Student: The target is a bacterial ABC transporter, possibly just one domain of it.

Target sequence: MQYQLVLQVPADSLEGFDALLEFEDRLISELAGAGDVDGHDFGSGEINFFIITANPNLAFERCVDLLSHVGLLHHVVAAYRSLNSDEYSVVWPKTFHGEFNVA

Starting minibinder: MKILRYRLRPPRYEYDEETGELVKQYVLVLIVEDEDGNIIEEVYIFNELNEEELKEIVREVMEYIKENQ

Structure prediction before any mutation:
């Protein structure tokens, strides 16, 4: 079963396109073997990084050190869905309340 | 016409039938609202020879979106 994991951060979390690409490249490296980075979108006050993976919890765990290193761990919402479903399950933060949406 | 969002995929290598070589391609999608309120996806394909041009375009699109939110 394949899933889409989304790492959603506020649009101002990364200073410009060059910083965004640098982070995305590091994300690709961190996930080698555990997930396939499928790109990002930008708009509506957010950046969404899309990751295709068979194990979204493991893929997120692989991202934690990178997110912490760049100062995003406390700003990110990580959620996943089956590729056959529109329903997201939130992995992080543990205190998340409400609906998770990709705009 | 108003650009609402962009999506950018990581580059993929595609076979160019005319040259017989693998070329690195980028796909940029702009999500735009037209004058009638319709949402349209505009797809742009760039190869590695246009990579710096792509980056400049995305920087400009990103700044446009920030200023018009």
């Amino acid at each position: 079963m394949q899933y889409q994991l989304v790492l959603q951060v506020p649009a101002d979390s990364l200073e410009g396109f060059d910083a965004l690409l640098e982070f995305e490249d590091r994300l690709i490296s961190e996930l080698a073997g555990a997930g396939d980075v499928d790109g990002h979108d930008f708009g509506s006050g957010e950046i969404n990084f899309f990751i295709i993976t068979a194990n979204p919890n493991l893929a997120f765990e692989r991202c934690v050190d990178l997110l912490s290193h760049v100062g995003l761990l406390h700003h990110v919402v990580a959620a996943y869905r089956s590729l056959n479903s529109d329903e997201y399950s939130v992995v992080w933060p543990k205190t998340f309340h409400g609906e998770f949406n990709v705009a | 016409m108003k650009i609402l969002r962009y999506r950018l995929r990581p580059p993929r290598y595609e076979y160019d039938e005319e040259t017989g070589e693998l070329v690195k391609q980028y796909v940029l999608v702009l999500i735009v609202e037209d004058e009638d309120g319709n949402i349209i996806e505009e797809v742009y394909i760039f190869n590695e020879l246009n990579e710096e041009e792509l980056k400049e375009i995305v920087r400009e699109v990103m700044e446009y979106i920030k200023e018009n939110q």

The structures and changes in binding are all computational predictions, unconfirmed by measurement.

What does R5->M/M62->F do to the binder?

Tutor: Predicted binding is about the same, so the start remains the reference. On the binder's first strand, M5 still touches target D41 but loses arginine's salt bridge to it and hydrogen bonds to G43 and S44. On the binder's helix, F62 keeps methionine's contacts with target G16, F17 and F42 and adds L20 and I47. The extra hydrophobic contact may offset the polar losses.

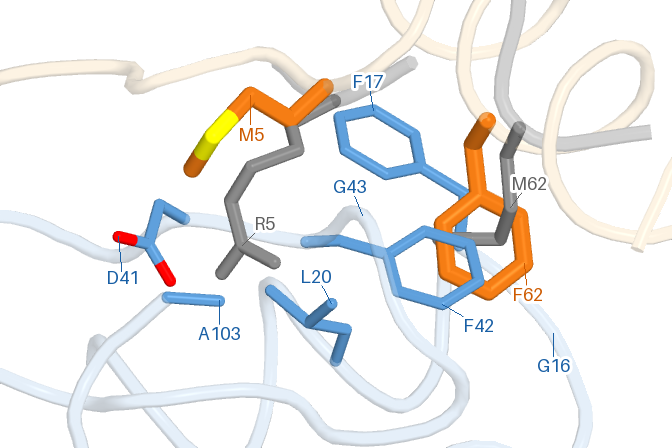
R5->M/M62->F near target F17, D41 and F42, with old side chains gray, new ones orange and target residues blue. Throughout, dashed lines are the polar contacts of just the one model drawn; the text counts only contacts that most of the models share.

Student: And P10->N/R59->D?

Tutor: The pair is predicted to be neutral and is not kept. In the loop after the first strand, proline rests against target V37, D38 and G39. Asparagine, which has the backbone NH that proline lacks, hydrogen-bonds to the backbones of V37 and D38. On the helix, D59 gains a hydrogen bond to target F17's backbone but gives up arginine's packing there and its salt bridge to D18. Gains and losses may cancel.

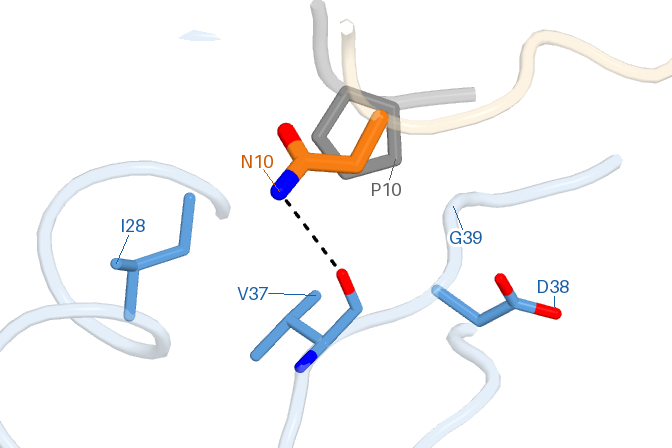
P10->N beside target V37, D38 and G39.

Student: What about M62->Q/I65->V, both on the helix?

Tutor: Predicted affinity is lower. Q62 hydrogen-bonds to target F17's backbone but loses contact with G16, while V65 still touches F42. A more polar side chain and a smaller one probably cover this aromatic patch less well, though their effects can't be separated.

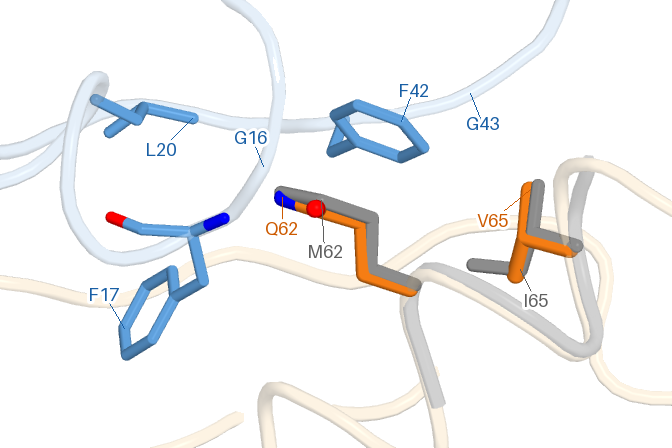
M62->Q/I65->V near target G16, F17 and F42.

Student: How does Y6->I/R7->A fare?

Tutor: It comes out far behind in the prediction, with no reliable placement on the target. In the reference, Y6 pairs its backbone with target F42, lies against F42 and H40, and hydrogen-bonds to H40, while R7 touches D41. Isoleucine has neither ring nor hydroxyl, which may matter in the middle of this strand pairing.

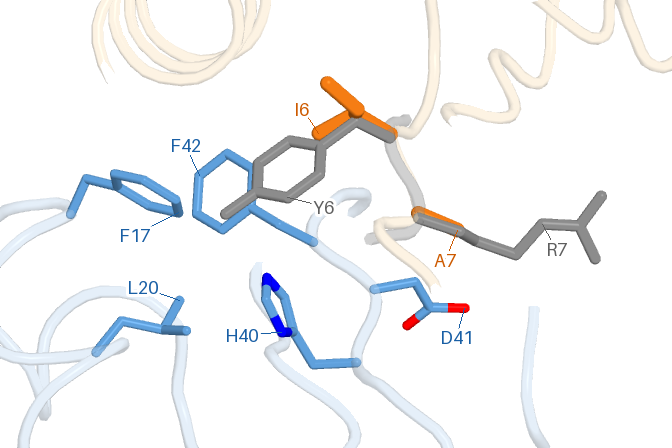
Y6->I/R7->A beside target H40, D41 and F42.

Student: And R5->I/L8->R?

Tutor: Predicted binding is much weaker, and the model cannot settle on a complex. Isoleucine cannot make R5's polar contacts, but neither could methionine, which was tolerated alongside F62. That casts suspicion on R8, which puts a charge where leucine nestles against target F17 and H40.

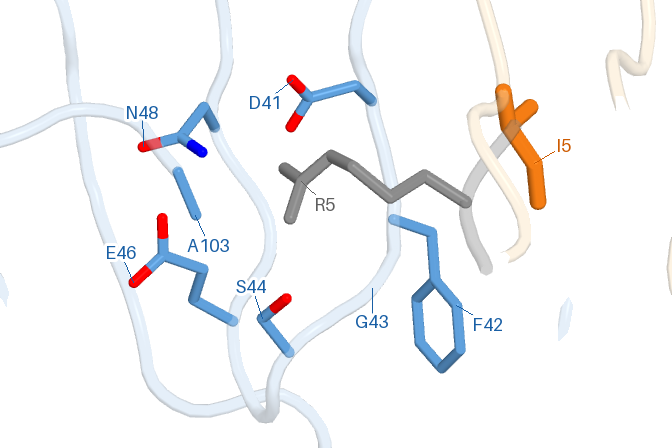
R5->I laid onto the reference pose near target D41, G43 and S44.

Student: What happens with the conservative pair L8->I/R59->K?

Tutor: It is predicted to be deleterious. I8 retains leucine's contacts, including the backbone bond to target H40. K59 keeps the salt bridge to target D18 but no longer lies against F17. That loss could contribute, as could isoleucine's different branching.

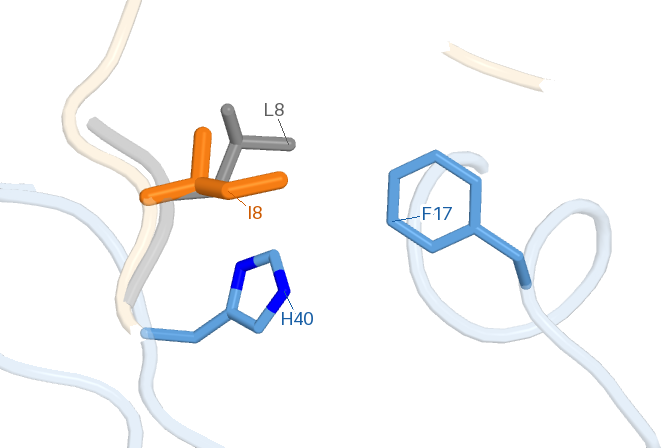
L8->I beside target F17 and H40.

Student: And Y6->L/R59->L?

Tutor: Predicted affinity is far lower, with no dependable binding arrangement. Leucine can supply neither Y6's hydrogen bond to target H40 nor R59's salt bridge to D18. Since an earlier variant tolerated losing that bridge, Y6 is the likelier cause.

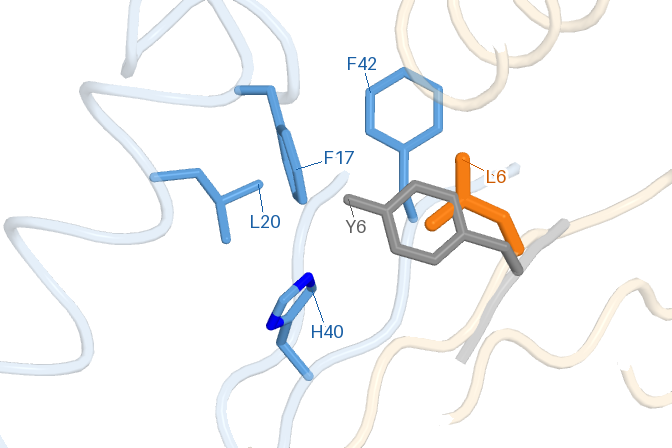
Y6->L near target H40 and F42.

Student: What does R7->P/K66->N give?

Tutor: Much weaker predicted binding, and the binder's position becomes uncertain. Beyond replacing R7 beside target D41, proline removes a backbone NH and may distort the pairing strand. Asparagine also shortens the helix side chain that reached target F42.

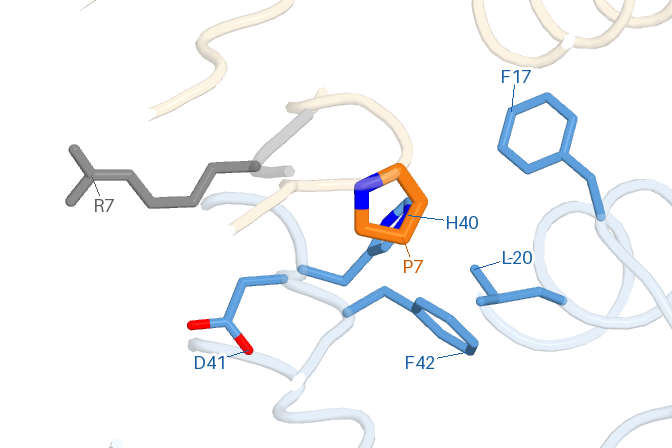
R7->P laid onto the reference pose near target H40, D41 and F42.

Student: How about P10->N/K24->R?

Tutor: This variant comes out ahead in the prediction and becomes the reference. N10 again hydrogen-bonds to the backbones of target V37 and D38, although binder R9 loses its salt bridge to D38. Position 24, on the binder's third strand, makes no steady target contact with either residue. Extending the strand pairing while retaining R59 is a plausible explanation, but an indirect effect of R24 remains possible.

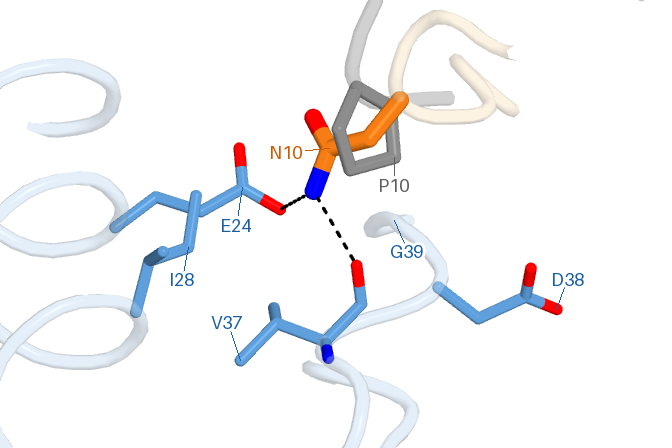
P10->N with target E24, V37 and D38.

Student: From there, what about R5->A/Y6->F?

Tutor: Predicted binding is far weaker. Alanine only grazes target F42 and G43, losing arginine's reach to A103 and hydrogen bond to S44. F6 preserves the ring contacts and backbone pairing but cannot make tyrosine's hydrogen bond to target H40. Either loss could matter, and R9 regaining its salt bridge doesn't rescue the variant.

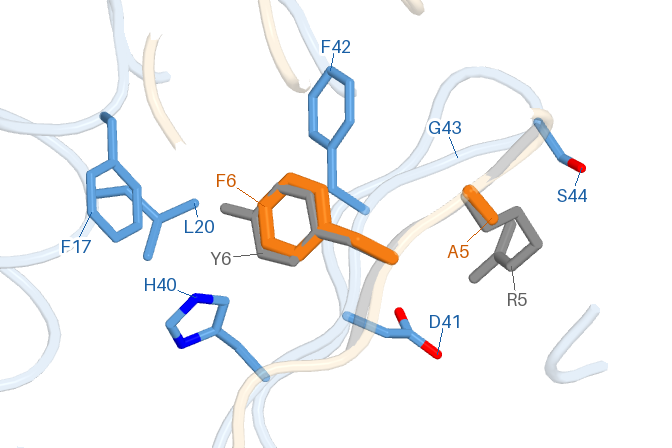
R5->A/Y6->F near target H40, F42 and S44.

Student: And R5->H/Q69->L?

Tutor: Predicted affinity is lower. The shorter histidine still meets target G43 and A103, but loses the F42 contact and the hydrogen bond to S44. At the binder's tip, both glutamine and leucine merely skim the target's S44 and G45, so position 5 seems more likely to be responsible.

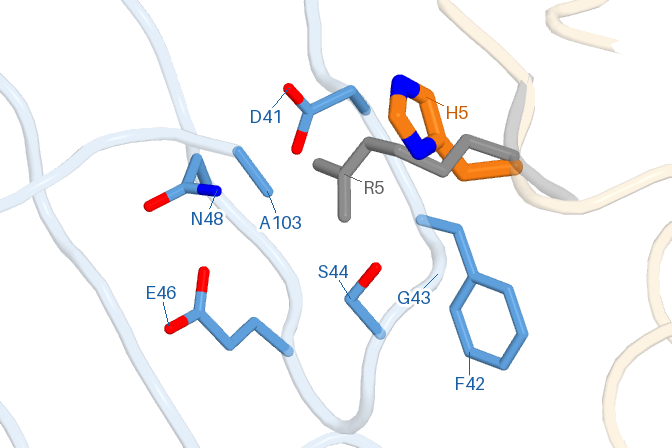
R5->H near target F42, G43, S44 and A103.

Student: What comes of L4->R/N10->D?

Tutor: It falls behind in the prediction. Position 4, early in the first strand, hardly reaches the target either way. D10 keeps the backbone pairing with target D38 but loses the hydrogen bond to V37 and brings a negative charge near the target's E24. Repulsion on this acidic surface is a reasonable inference.

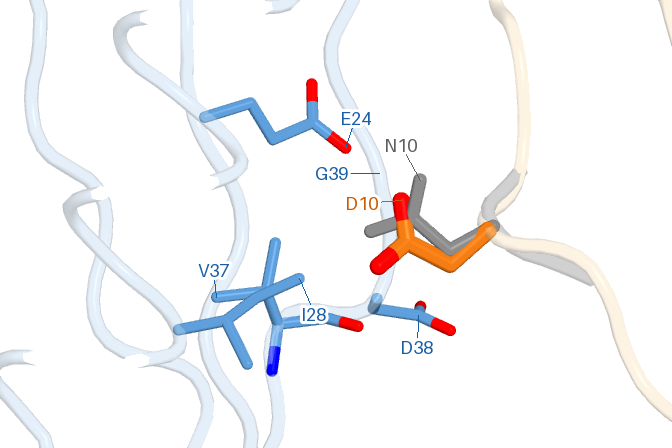
N10->D near target E24, V37 and D38.

Student: And R7->A/Q69->E?

Tutor: Predicted binding is essentially unchanged, and the reference stays. A7 still touches target D41, while E69 gains a hydrogen bond to S44's backbone. The long side chain at 7 looks dispensable, which points to Y6->I as the main problem in the earlier variant containing A7.

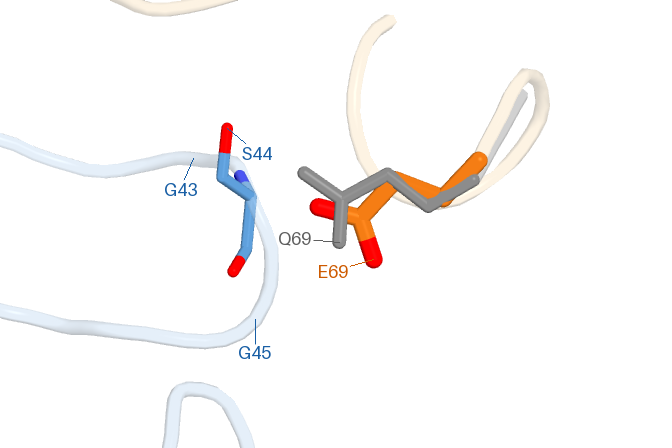
Q69->E beside target G43, S44 and G45.

Student: What does I65->Y/K66->S do?

Tutor: It is predicted to be strongly deleterious. Y65 keeps contact with target F42 and hydrogen-bonds to S44's backbone, but S66 lets go of F42. Binder L8 also loses target F17, R59 loses its bridge to D18, and M62 loses G16. Such scattered losses suggest that the helix shifts, perhaps to accommodate the bulky ring.

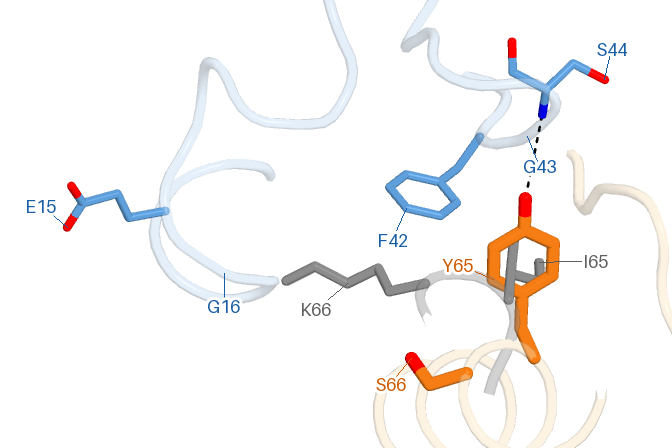
I65->Y/K66->S near target G16, F42 and S44.

Student: And L49->I/M62->Y?

Tutor: Predicted binding is stronger, making this the new reference. Y62 keeps methionine's contacts with target G16, F17 and F42 and adds a hydrogen bond to G16's backbone. Tyrosine plausibly suits the site by offering both a ring and a polar tip. The gain comes despite binder L8 losing F17 and K66 losing F42. Loop position 49 has no steady target contact before or after, though its contribution isn't isolated.

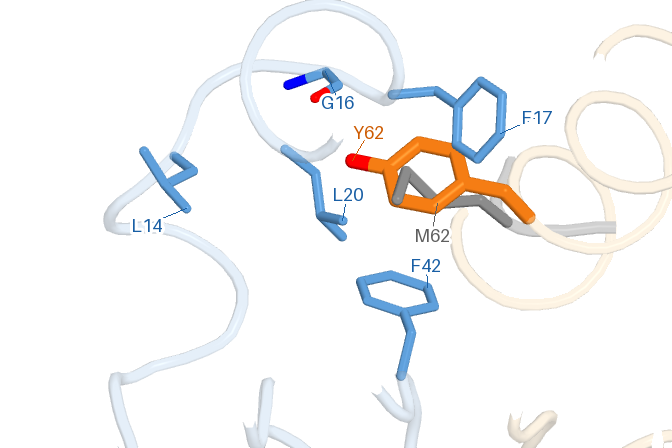
M62->Y against target G16, F17 and F42.

Student: What about N10->H/Y62->V?

Tutor: Predicted affinity is lower. In the current reference, N10 hydrogen-bonds to target E24 as well as V37. Histidine loses both bonds, though it keeps the D38 pairing and touches I28. The small V62 reaches only target F42, abandoning G16 and F17. Binder L8 and K66 recover their lost contacts, apparently without compensating.

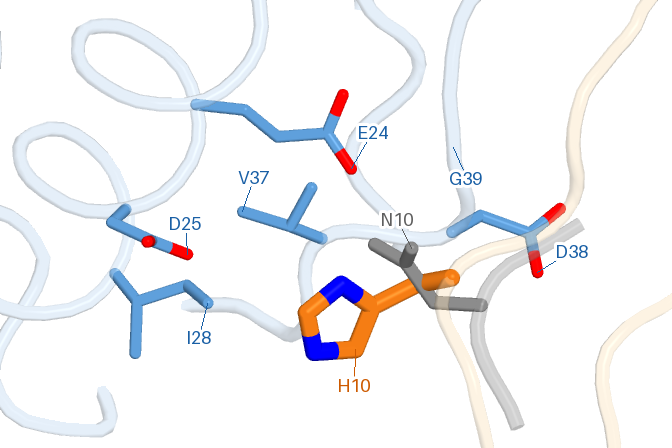
N10->H near target E24, I28, V37 and D38.

Student: Which design is best overall?

Tutor: The one carrying P10->N/K24->R/L49->I/M62->Y, which has a confidently modelled interface and stronger predicted binding than the start.

Final sequence: MKILRYRLRNPRYEYDEETGELVRQYVLVLIVEDEDGNIIEEVYIFNEINEEELKEIVREVYEYIKENQ

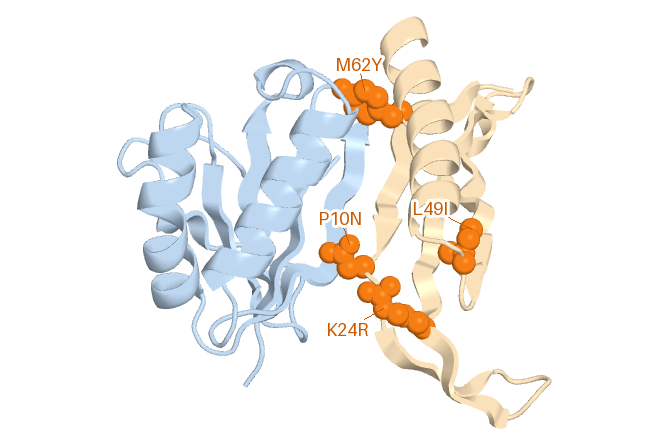
The final complex, with the target pale blue, the binder pale orange and the side chains that differ from the start as orange spheres.

Student: So what does this target want from a binder?

Tutor: The predictions favor a strand paired with the target's D38 to F42 stretch, plus a helix covering F17 and F42. Because mutations came in pairs, individual preferences are inferences.

On the binder's strand, they favor a long side chain at 5, tyrosine at 6 to engage target H40 and F42, and leucine at 8, while 7 tolerates alanine. Just beyond, asparagine at 10 supplies hydrogen bonds without adding negative charge, and R12 forms salt bridges with target D36 and D38.

On the helix, they favor V58 and R59 against target F17, with R59 also bridging to D18. Position 62 suits a large, mostly hydrophobic side chain, best of all tyrosine, and isoleucine at 65 covers target F42.

The predictions argue against replacing Y6, putting proline within the pairing strand, adding positive charge at 8 or negative charge at 10, shrinking 62, or crowding 65.